Biochemist: This site on Kineococcus HutD mixes arginines and acidic residues with exposed aromatic rings. How does a small binder satisfy the charges while covering the greasy parts?

The target sequence is MRTLDYDDVPDQPWRNGGGTTRELHRDERWRLSIATIRAAGRFSAFPGVERTFTVARGTLVLTVAGTAHRLLPGDLLEFAGEDEVRAAPDGEVTAVNVMTTRPHRARVRVGVPGAAEAFVDLTTLQTFFAVAPGDVTAQGVVVEGIT

The starting minibinder is LNIDPAAMSPADRARLKELFQRVYDELEDRIEALSGGSSADREIREALLEILGRVQDRYEYYFGESVAHYP

Predicted structure:
Amino acid sequence: MRTLDYDDVPDQPWRNGGGTTRELHRDERWRLSIATIRAAGRFSAFPGVERTFTVARGTLVLTVAGTAHRLLPGDLLEFAGEDEVRAAPDGEVTAVNVMTTRPHRARVRVGVPGAAEAFVDLTTLQTFFAVAPGDVTAQGVVVEGIT
Amino acid sequence: LNIDPAAMSPADRARLKELFQRVYDELEDRIEALSGGSSADREIREALLEILGRVQDRYEYYFGESVAHYP
């Protein structure tokens, strides 16, 4: 099991100034990042991926293909990278993003991990890779079953 | 013919980077303008999304970073 502290990951501003992103993992199959969202605006499209968006801190409305979703900490939403998405944060929001490049698949859920490729603690934002059963007892974003 | 931005002058490399960003931003704007439109608009949107993906991939290959405004 490898750990990655949130504060050790470079925080990169978006070109539009609406927030920042920390990239925690990237390979040809999937990506893991944590975004800080400070302003309302549209998401960039990411053709060819499935996305899972989980709120860790704060509250926002995420409008996906014209349907509004009010998301609280611990809420998870799945959508296509091609979907039109707009965010309306209520103050500053921290969110965990998982992108899986088709036709690769992953299961992404909120809970306590068993065996998992990655886990993000929703309280501390500490990230764990190659998690074995029993290694972590906290609640968070679990990325498992990547094929 | 291979283009290597690392072999360009710093000024030329910055110009190429900025041009890619402008092309990307225009594509995003065109794609959004087609949202919620006719069936023809949806077909055009799909075609532009394919192009957007290629611009994202090429930019990342050249500059080692994402061109997207948001992750």

Structural biologist: It sets two helices and a tail loop against the site. All structures and binding outcomes here are predicted from models, not measured. Each mutant carries swaps in the binder and is compared with the reference, the best design so far.

Biochemist: Would L52->E with P71->R be a step backward?

Structural biologist: Yes, predicted binding worsens. In helix 2, glutamate only grazes the target's P47, which leucine packed against. The tail arginine still touches target W14 but loses proline's backbone hydrogen bond to R51. Both swaps put charge on nonpolar surface, a plausible cost.

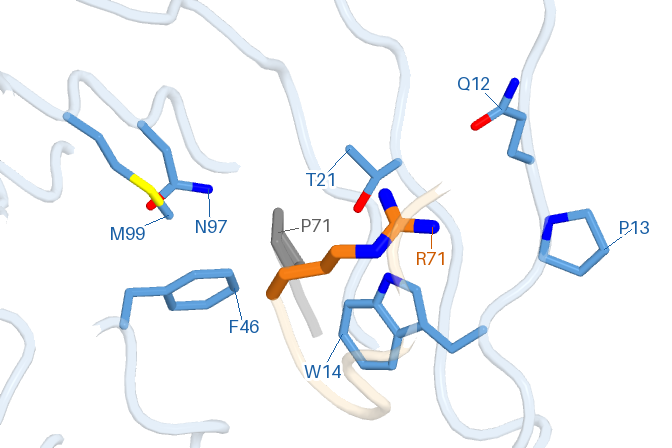
P71->R near target W14, T21 and F46, with the old side chain gray, the new one orange and target residues blue. In every panel, a dashed line is a polar contact in that particular model; the text follows the consensus of the predictions, so the two can differ.

Biochemist: Sort D29->Q, Q56->V and Y70->S together: stronger, weaker or no change?

Structural biologist: Weaker, as modelled. Helix 1 loses the salt bridge from position 29 to target R42, and valine cannot make glutamine's hydrogen bond to the target's A45 backbone. Serine leaves target W14 for F43 and S44, apparently without compensating.

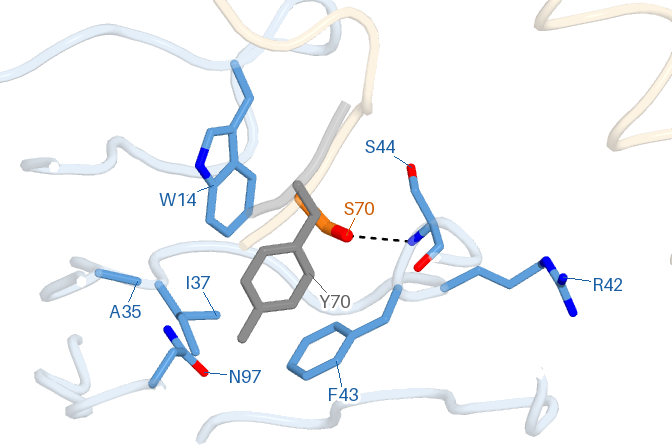
Y70->S among target W14, F43 and S44.

Biochemist: True or false: D25->E with L49->Y binds less tightly than the reference.

Structural biologist: True, far less in the prediction, with no reliable placement. D25 paired with target R15, while L49 lay against P47 and E82. Both replacements are larger and may not fit.

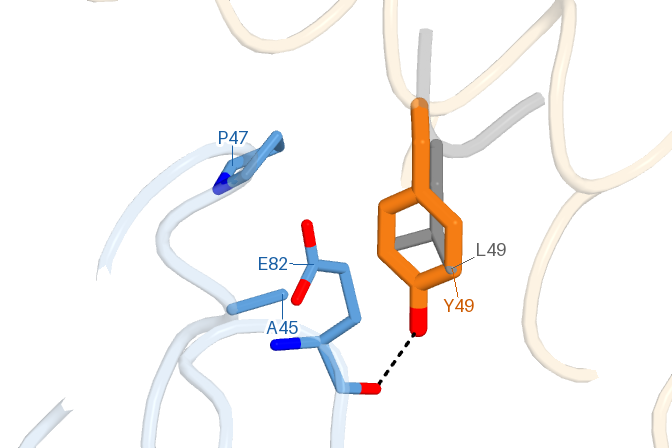
L49->Y beside target A45, P47 and E82.

Biochemist: Label E32->L with A68->I as gain, loss or neutral.

Structural biologist: A large predicted loss, and the binder's position becomes uncertain. Leucine cannot reproduce glutamate's salt bridges to target R42 and R86, and isoleucine may crowd target F46, where alanine rested.

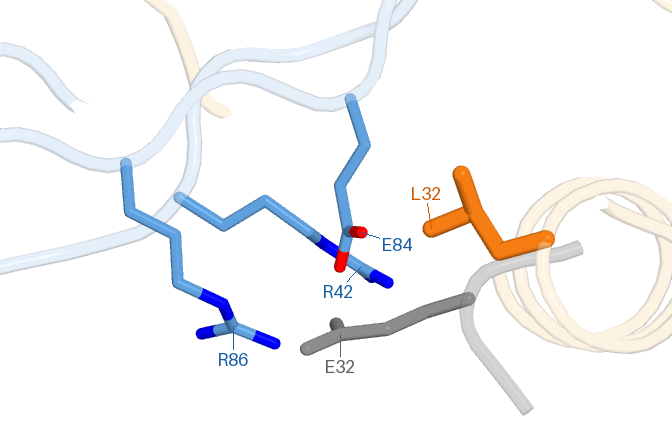
E32->L near target R42, E84 and R86.

Biochemist: Would R45->Y with Q56->A set the binder back?

Structural biologist: Yes, binding is expected to worsen. Tyrosine preserves arginine's hydrogen bond to the target's E82 backbone, but alanine drops the bond to A45. Binder E60 also ends up near target E23, which may repel it.

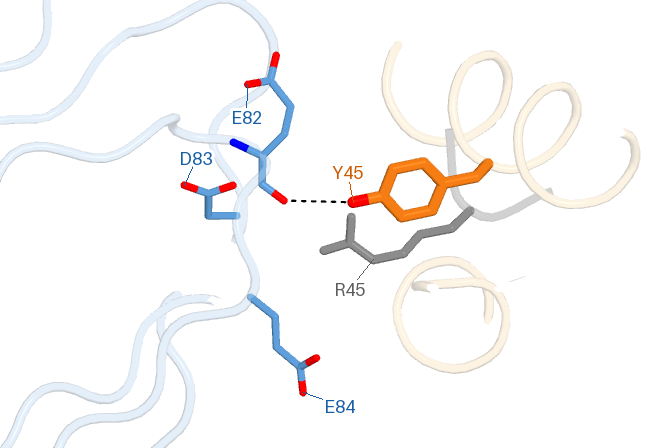
R45->Y beside target E82, D83 and E84.

Biochemist: Which bin for E32->S, S66->D and H69->N: stronger, weaker or unchanged?

Structural biologist: Stronger, by prediction. Glutamate 32 sat close to the target's acidic E84, whereas serine hydrogen-bonds to both E84 and R86. Position 66, previously without a steady partner, now forms salt bridges with target R26 and R31, despite nearby E23. Asparagine keeps histidine's packing on target R15 and N16. Better charge matching is a likely reason, though no swap is isolated. This mutant becomes the reference.

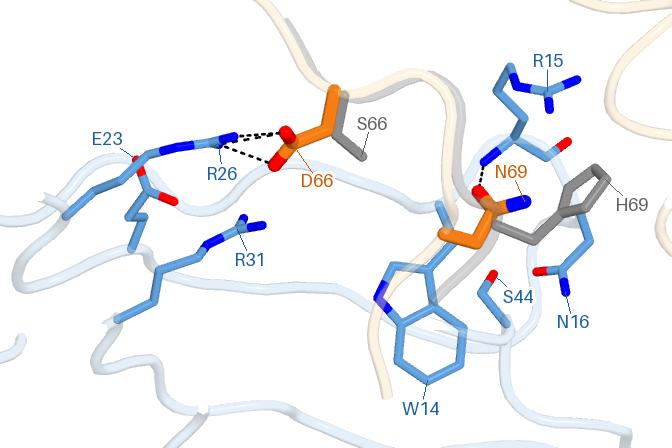
H69->N and S66->D with target R15, N16, R26 and R31.

Biochemist: True or false: D29->M with P71->M loosens binding.

Structural biologist: False; predicted binding is roughly equal, and the reference stays. Methionine 29 gives up the salt bridge to target R42, while methionine 71 moves from target W14, I37 and F43 to T21 and F46, adding backbone bonds to R51 and N97. Either that bridge is dispensable or the tail compensates.

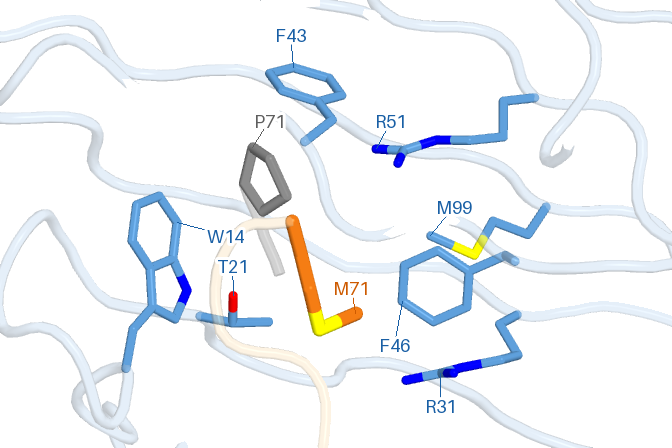
P71->M near target W14, T21, F46 and R51.

Biochemist: Gain, loss or neutral for Q21->Y, L49->T and D66->N?

Structural biologist: A large computed loss. Tyrosine still lies against target R15, but threonine loses contact with E82. Neutral asparagine forfeits the bridges to target R26 and R31, and binder S32 loses its hydrogen bonds. The missing charge is a reasonable suspect.

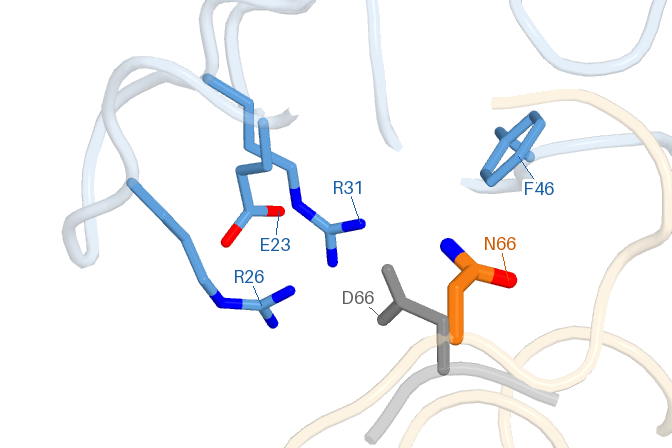
D66->N near target E23, R26, R31 and F46.

Biochemist: Is D25->N with E28->G a step backward?

Structural biologist: Yes, a long one in the model, which finds no dependable arrangement. Asparagine removes the charge facing target R15. Glycine strips away a side chain that touched target S44 and A45, and may also destabilize helix 1.

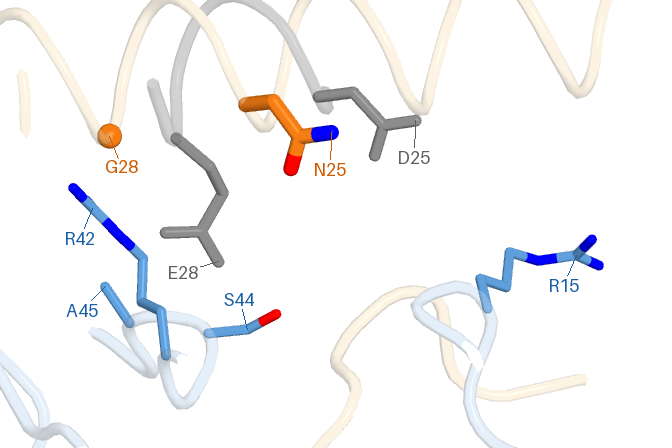
E28->G and D25->N facing target R15, R42, S44 and A45.

Biochemist: Stronger, weaker or no change with D29->E and N69->R?

Structural biologist: Predicted weaker. Glutamate retains the bridge to target R42. Arginine loses asparagine's hydrogen bond to the target's R15 backbone and brings positive charge near R15 and R42, so repulsion may be responsible.

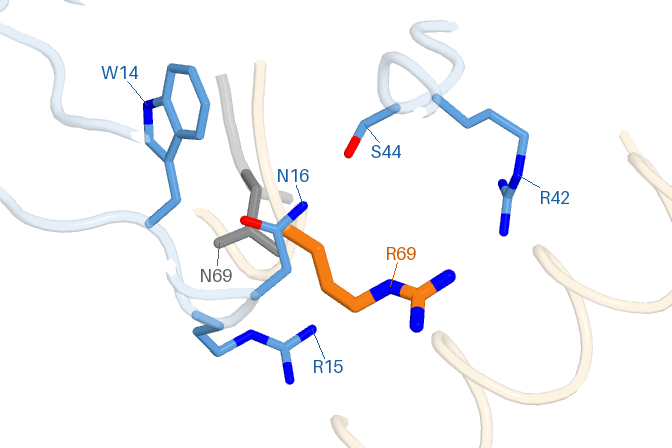
N69->R among target R15, N16 and R42.

Biochemist: True or false: E28->D with Y70->A binds less tightly.

Structural biologist: False; it is predicted to bind more tightly. Aspartate forms a salt bridge with target R42 and keeps the bond to the A45 backbone. Tyrosine lay against target T21, R31, F46 and M99; alanine instead touches W14 and bonds through its backbone to S44. Smaller residues may let helix and tail seat better. This is the new reference.

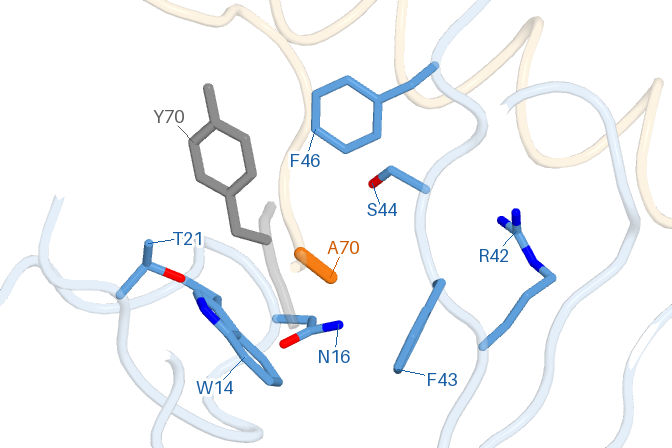
Y70->A near target W14, T21, S44 and F46.

Biochemist: How would you label D29->S, S35->D and A70->V?

Structural biologist: A modelled loss. Serine 29 abandons target R42, and aspartate 35 puts an acid where serine touched target E84. Valine adds packing on target F43 but loses alanine's backbone bond to S44, perhaps because it is bulkier.

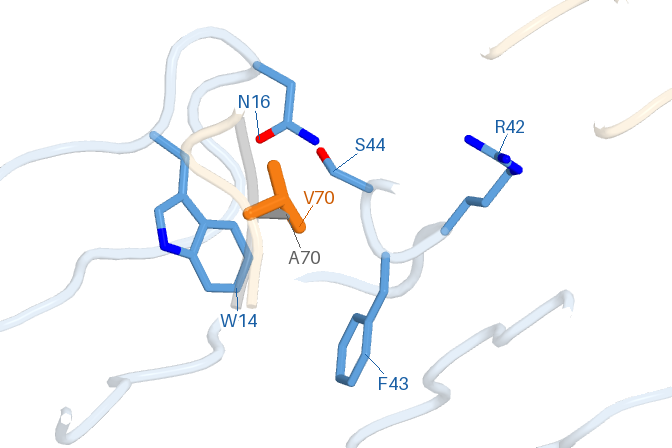
A70->V beside target W14, F43 and S44.

Biochemist: Would D25->S, E65->S and A68->R move things backward?

Structural biologist: Yes, predicted binding worsens sharply. Serine 25 cannot maintain the bridge to target R15, and arginine 68 leaves the F46 contact that alanine made. Binder V67 also loses its backbone bond to R15. Position 65 only brushes target R26 either way, so it probably matters less.

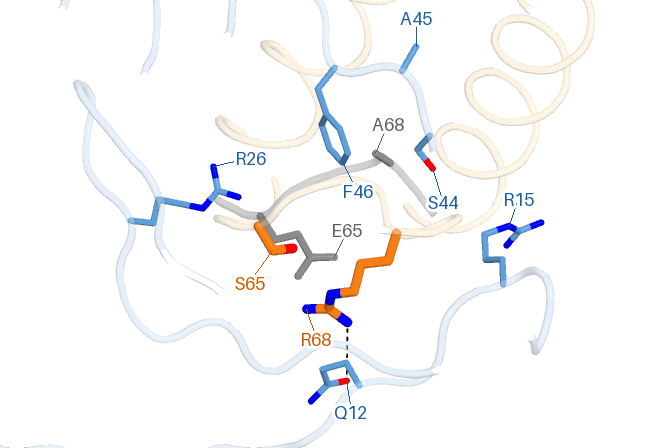
A68->R and E65->S near target R15, R26 and F46.

Biochemist: Which bin takes S32->N, E60->Q and N69->W?

Structural biologist: Much weaker, as computed. Asparagine 32 loses serine's hydrogen bonds to target R42, E84 and R86. Glutamine gives up the salt bridge to target R31, and tryptophan lacks asparagine's bonds to the R15 and N16 backbone. Polar pairing suffers in several places, so the blame may be shared.

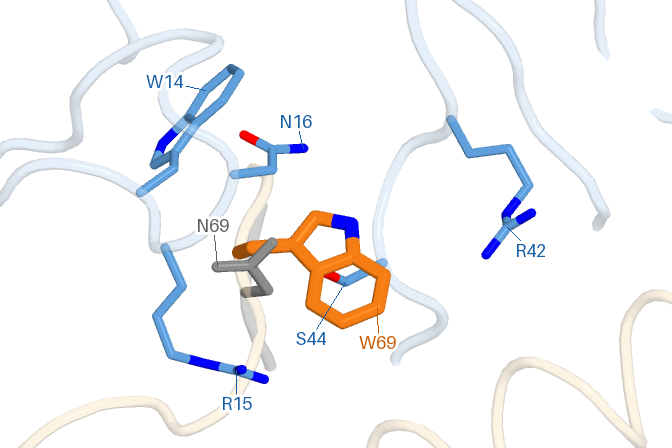
N69->W among target W14, R15, N16 and S44.

Biochemist: True or false: Q56->Y, E65->T and P71->I together weaken binding.

Structural biologist: True, in the prediction. Tyrosine exchanges glutamine's bond to the target's P47 backbone for contacts with R31 and F46, while binder D66 comes off F46. Threonine changes little, and isoleucine keeps proline's partners while adding target I37. The contacts don't clearly explain the decline.

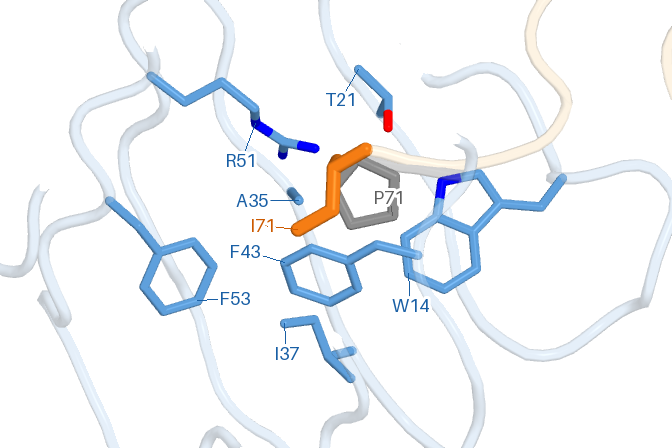
P71->I near target W14, A35, I37 and F43.

Biochemist: Is D28->P with V67->A a gain, a loss or neutral?

Structural biologist: A large predicted loss, with no trustworthy docked structure. Proline removes the acid paired with target R42 and probably distorts helix 1. V67 bonded to target R15 through its backbone, which alanine could in principle still do.

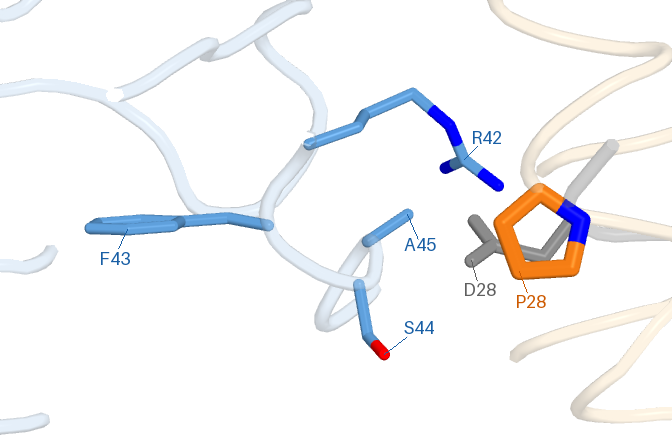
D28->P overlaid on the reference pose beside target R42, S44 and A45.

Biochemist: Would D28->E, N69->H and P71->Y be a setback?

Structural biologist: Yes, expected binding worsens. Glutamate still bridges to target R42, but histidine loses asparagine's backbone bond to S44. Tyrosine moves from proline's spot on target W14, A35 and F43 toward T21, F46 and M99. The rearranged tail may fit less well.

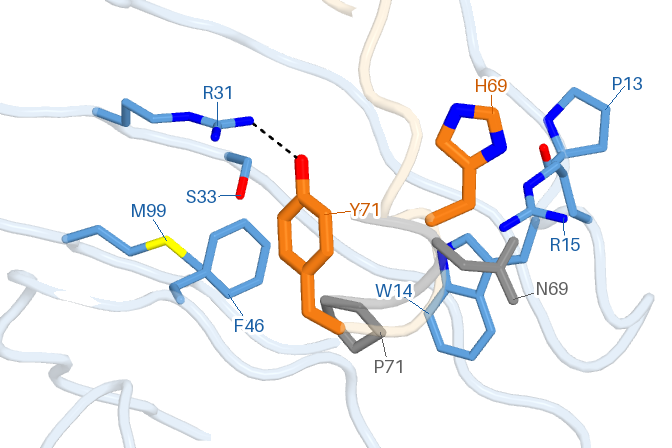
P71->Y and N69->H near target W14, R15, F46 and M99.

Biochemist: Sort Y24->I, D29->L and L52->F: stronger, weaker or the same?

Structural biologist: Weaker, as modelled. Isoleucine loses tyrosine's hydrogen bond to the target's A45 backbone, and leucine hardly reaches R42. Phenylalanine covers target A45 as well as P47, but that apparently cannot offset the lost polar contacts, including some from binder D28 and S32.

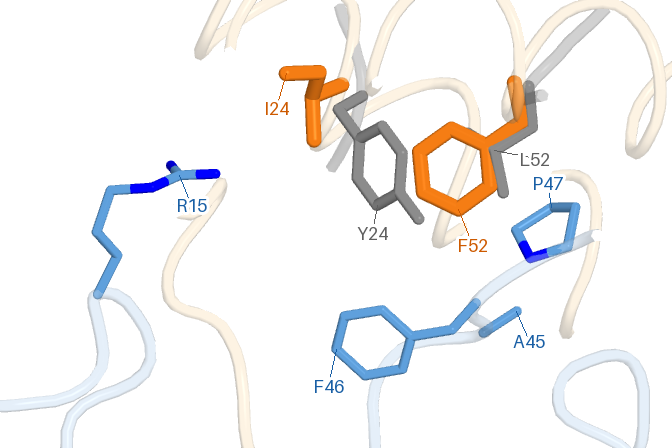
L52->F and Y24->I around target R15, A45 and P47.

Biochemist: True or false: D28->N with N69->S binds less tightly.

Structural biologist: True, by prediction. Asparagine 28 keeps the bond to the target's A45 backbone but cannot form the R42 salt bridge. Serine stays against target W14 and R15 yet loses the bonds to N16 and S44. Either loss could matter.

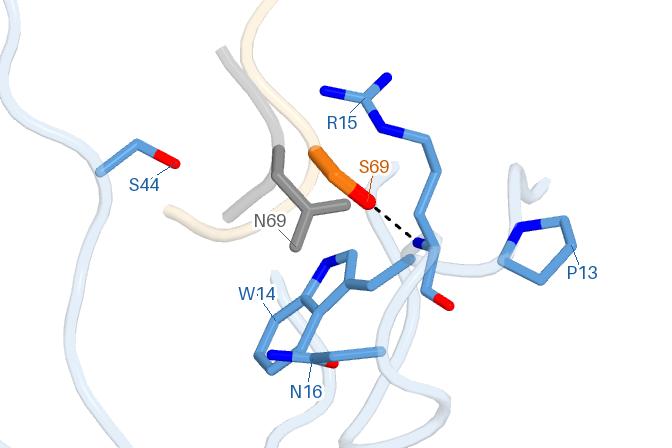
N69->S beside target W14, R15, N16 and S44.

Biochemist: Which design comes out best overall?

Structural biologist: The one carrying E28->D, E32->S, S66->D, H69->N and Y70->A. It is predicted to bind far better than the start, with a confidently modelled interface.

Its sequence is LNIDPAAMSPADRARLKELFQRVYDELDDRISALSGGSSADREIREALLEILGRVQDRYEYYFGEDVANAP

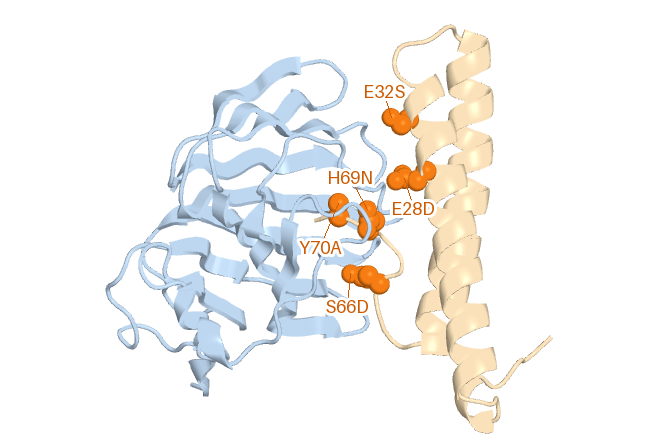
The final complex, with the target pale blue, the binder pale orange and side chains that differ from the start as orange spheres.

Biochemist: So what does this target want from a binder?

Structural biologist: The predictions favor acids facing its arginines: binder D25 at R15, D28 at R42, E60 at R31, and D66 at R26 and R31. Every mutant that replaced D25 fared far worse, even with glutamate, whereas D29 looks more negotiable. Position 32 suits a small hydrogen-bonding serine amid the target's mixed charges.

On helix 2, they favor leucines at 49 and 52 near target E82 and P47, with Q56 bonding to the target's backbone. The tail does best compact: A68 on target F46, N69 bonding to the R15 and N16 backbone, and A70 and P71 against W14.

They disfavor neutralizing the main acids, putting arginine in the tail, adding bulk at 68 to 70, and placing glycine or proline at 28. Since the swaps always came in groups, each preference remains an inference.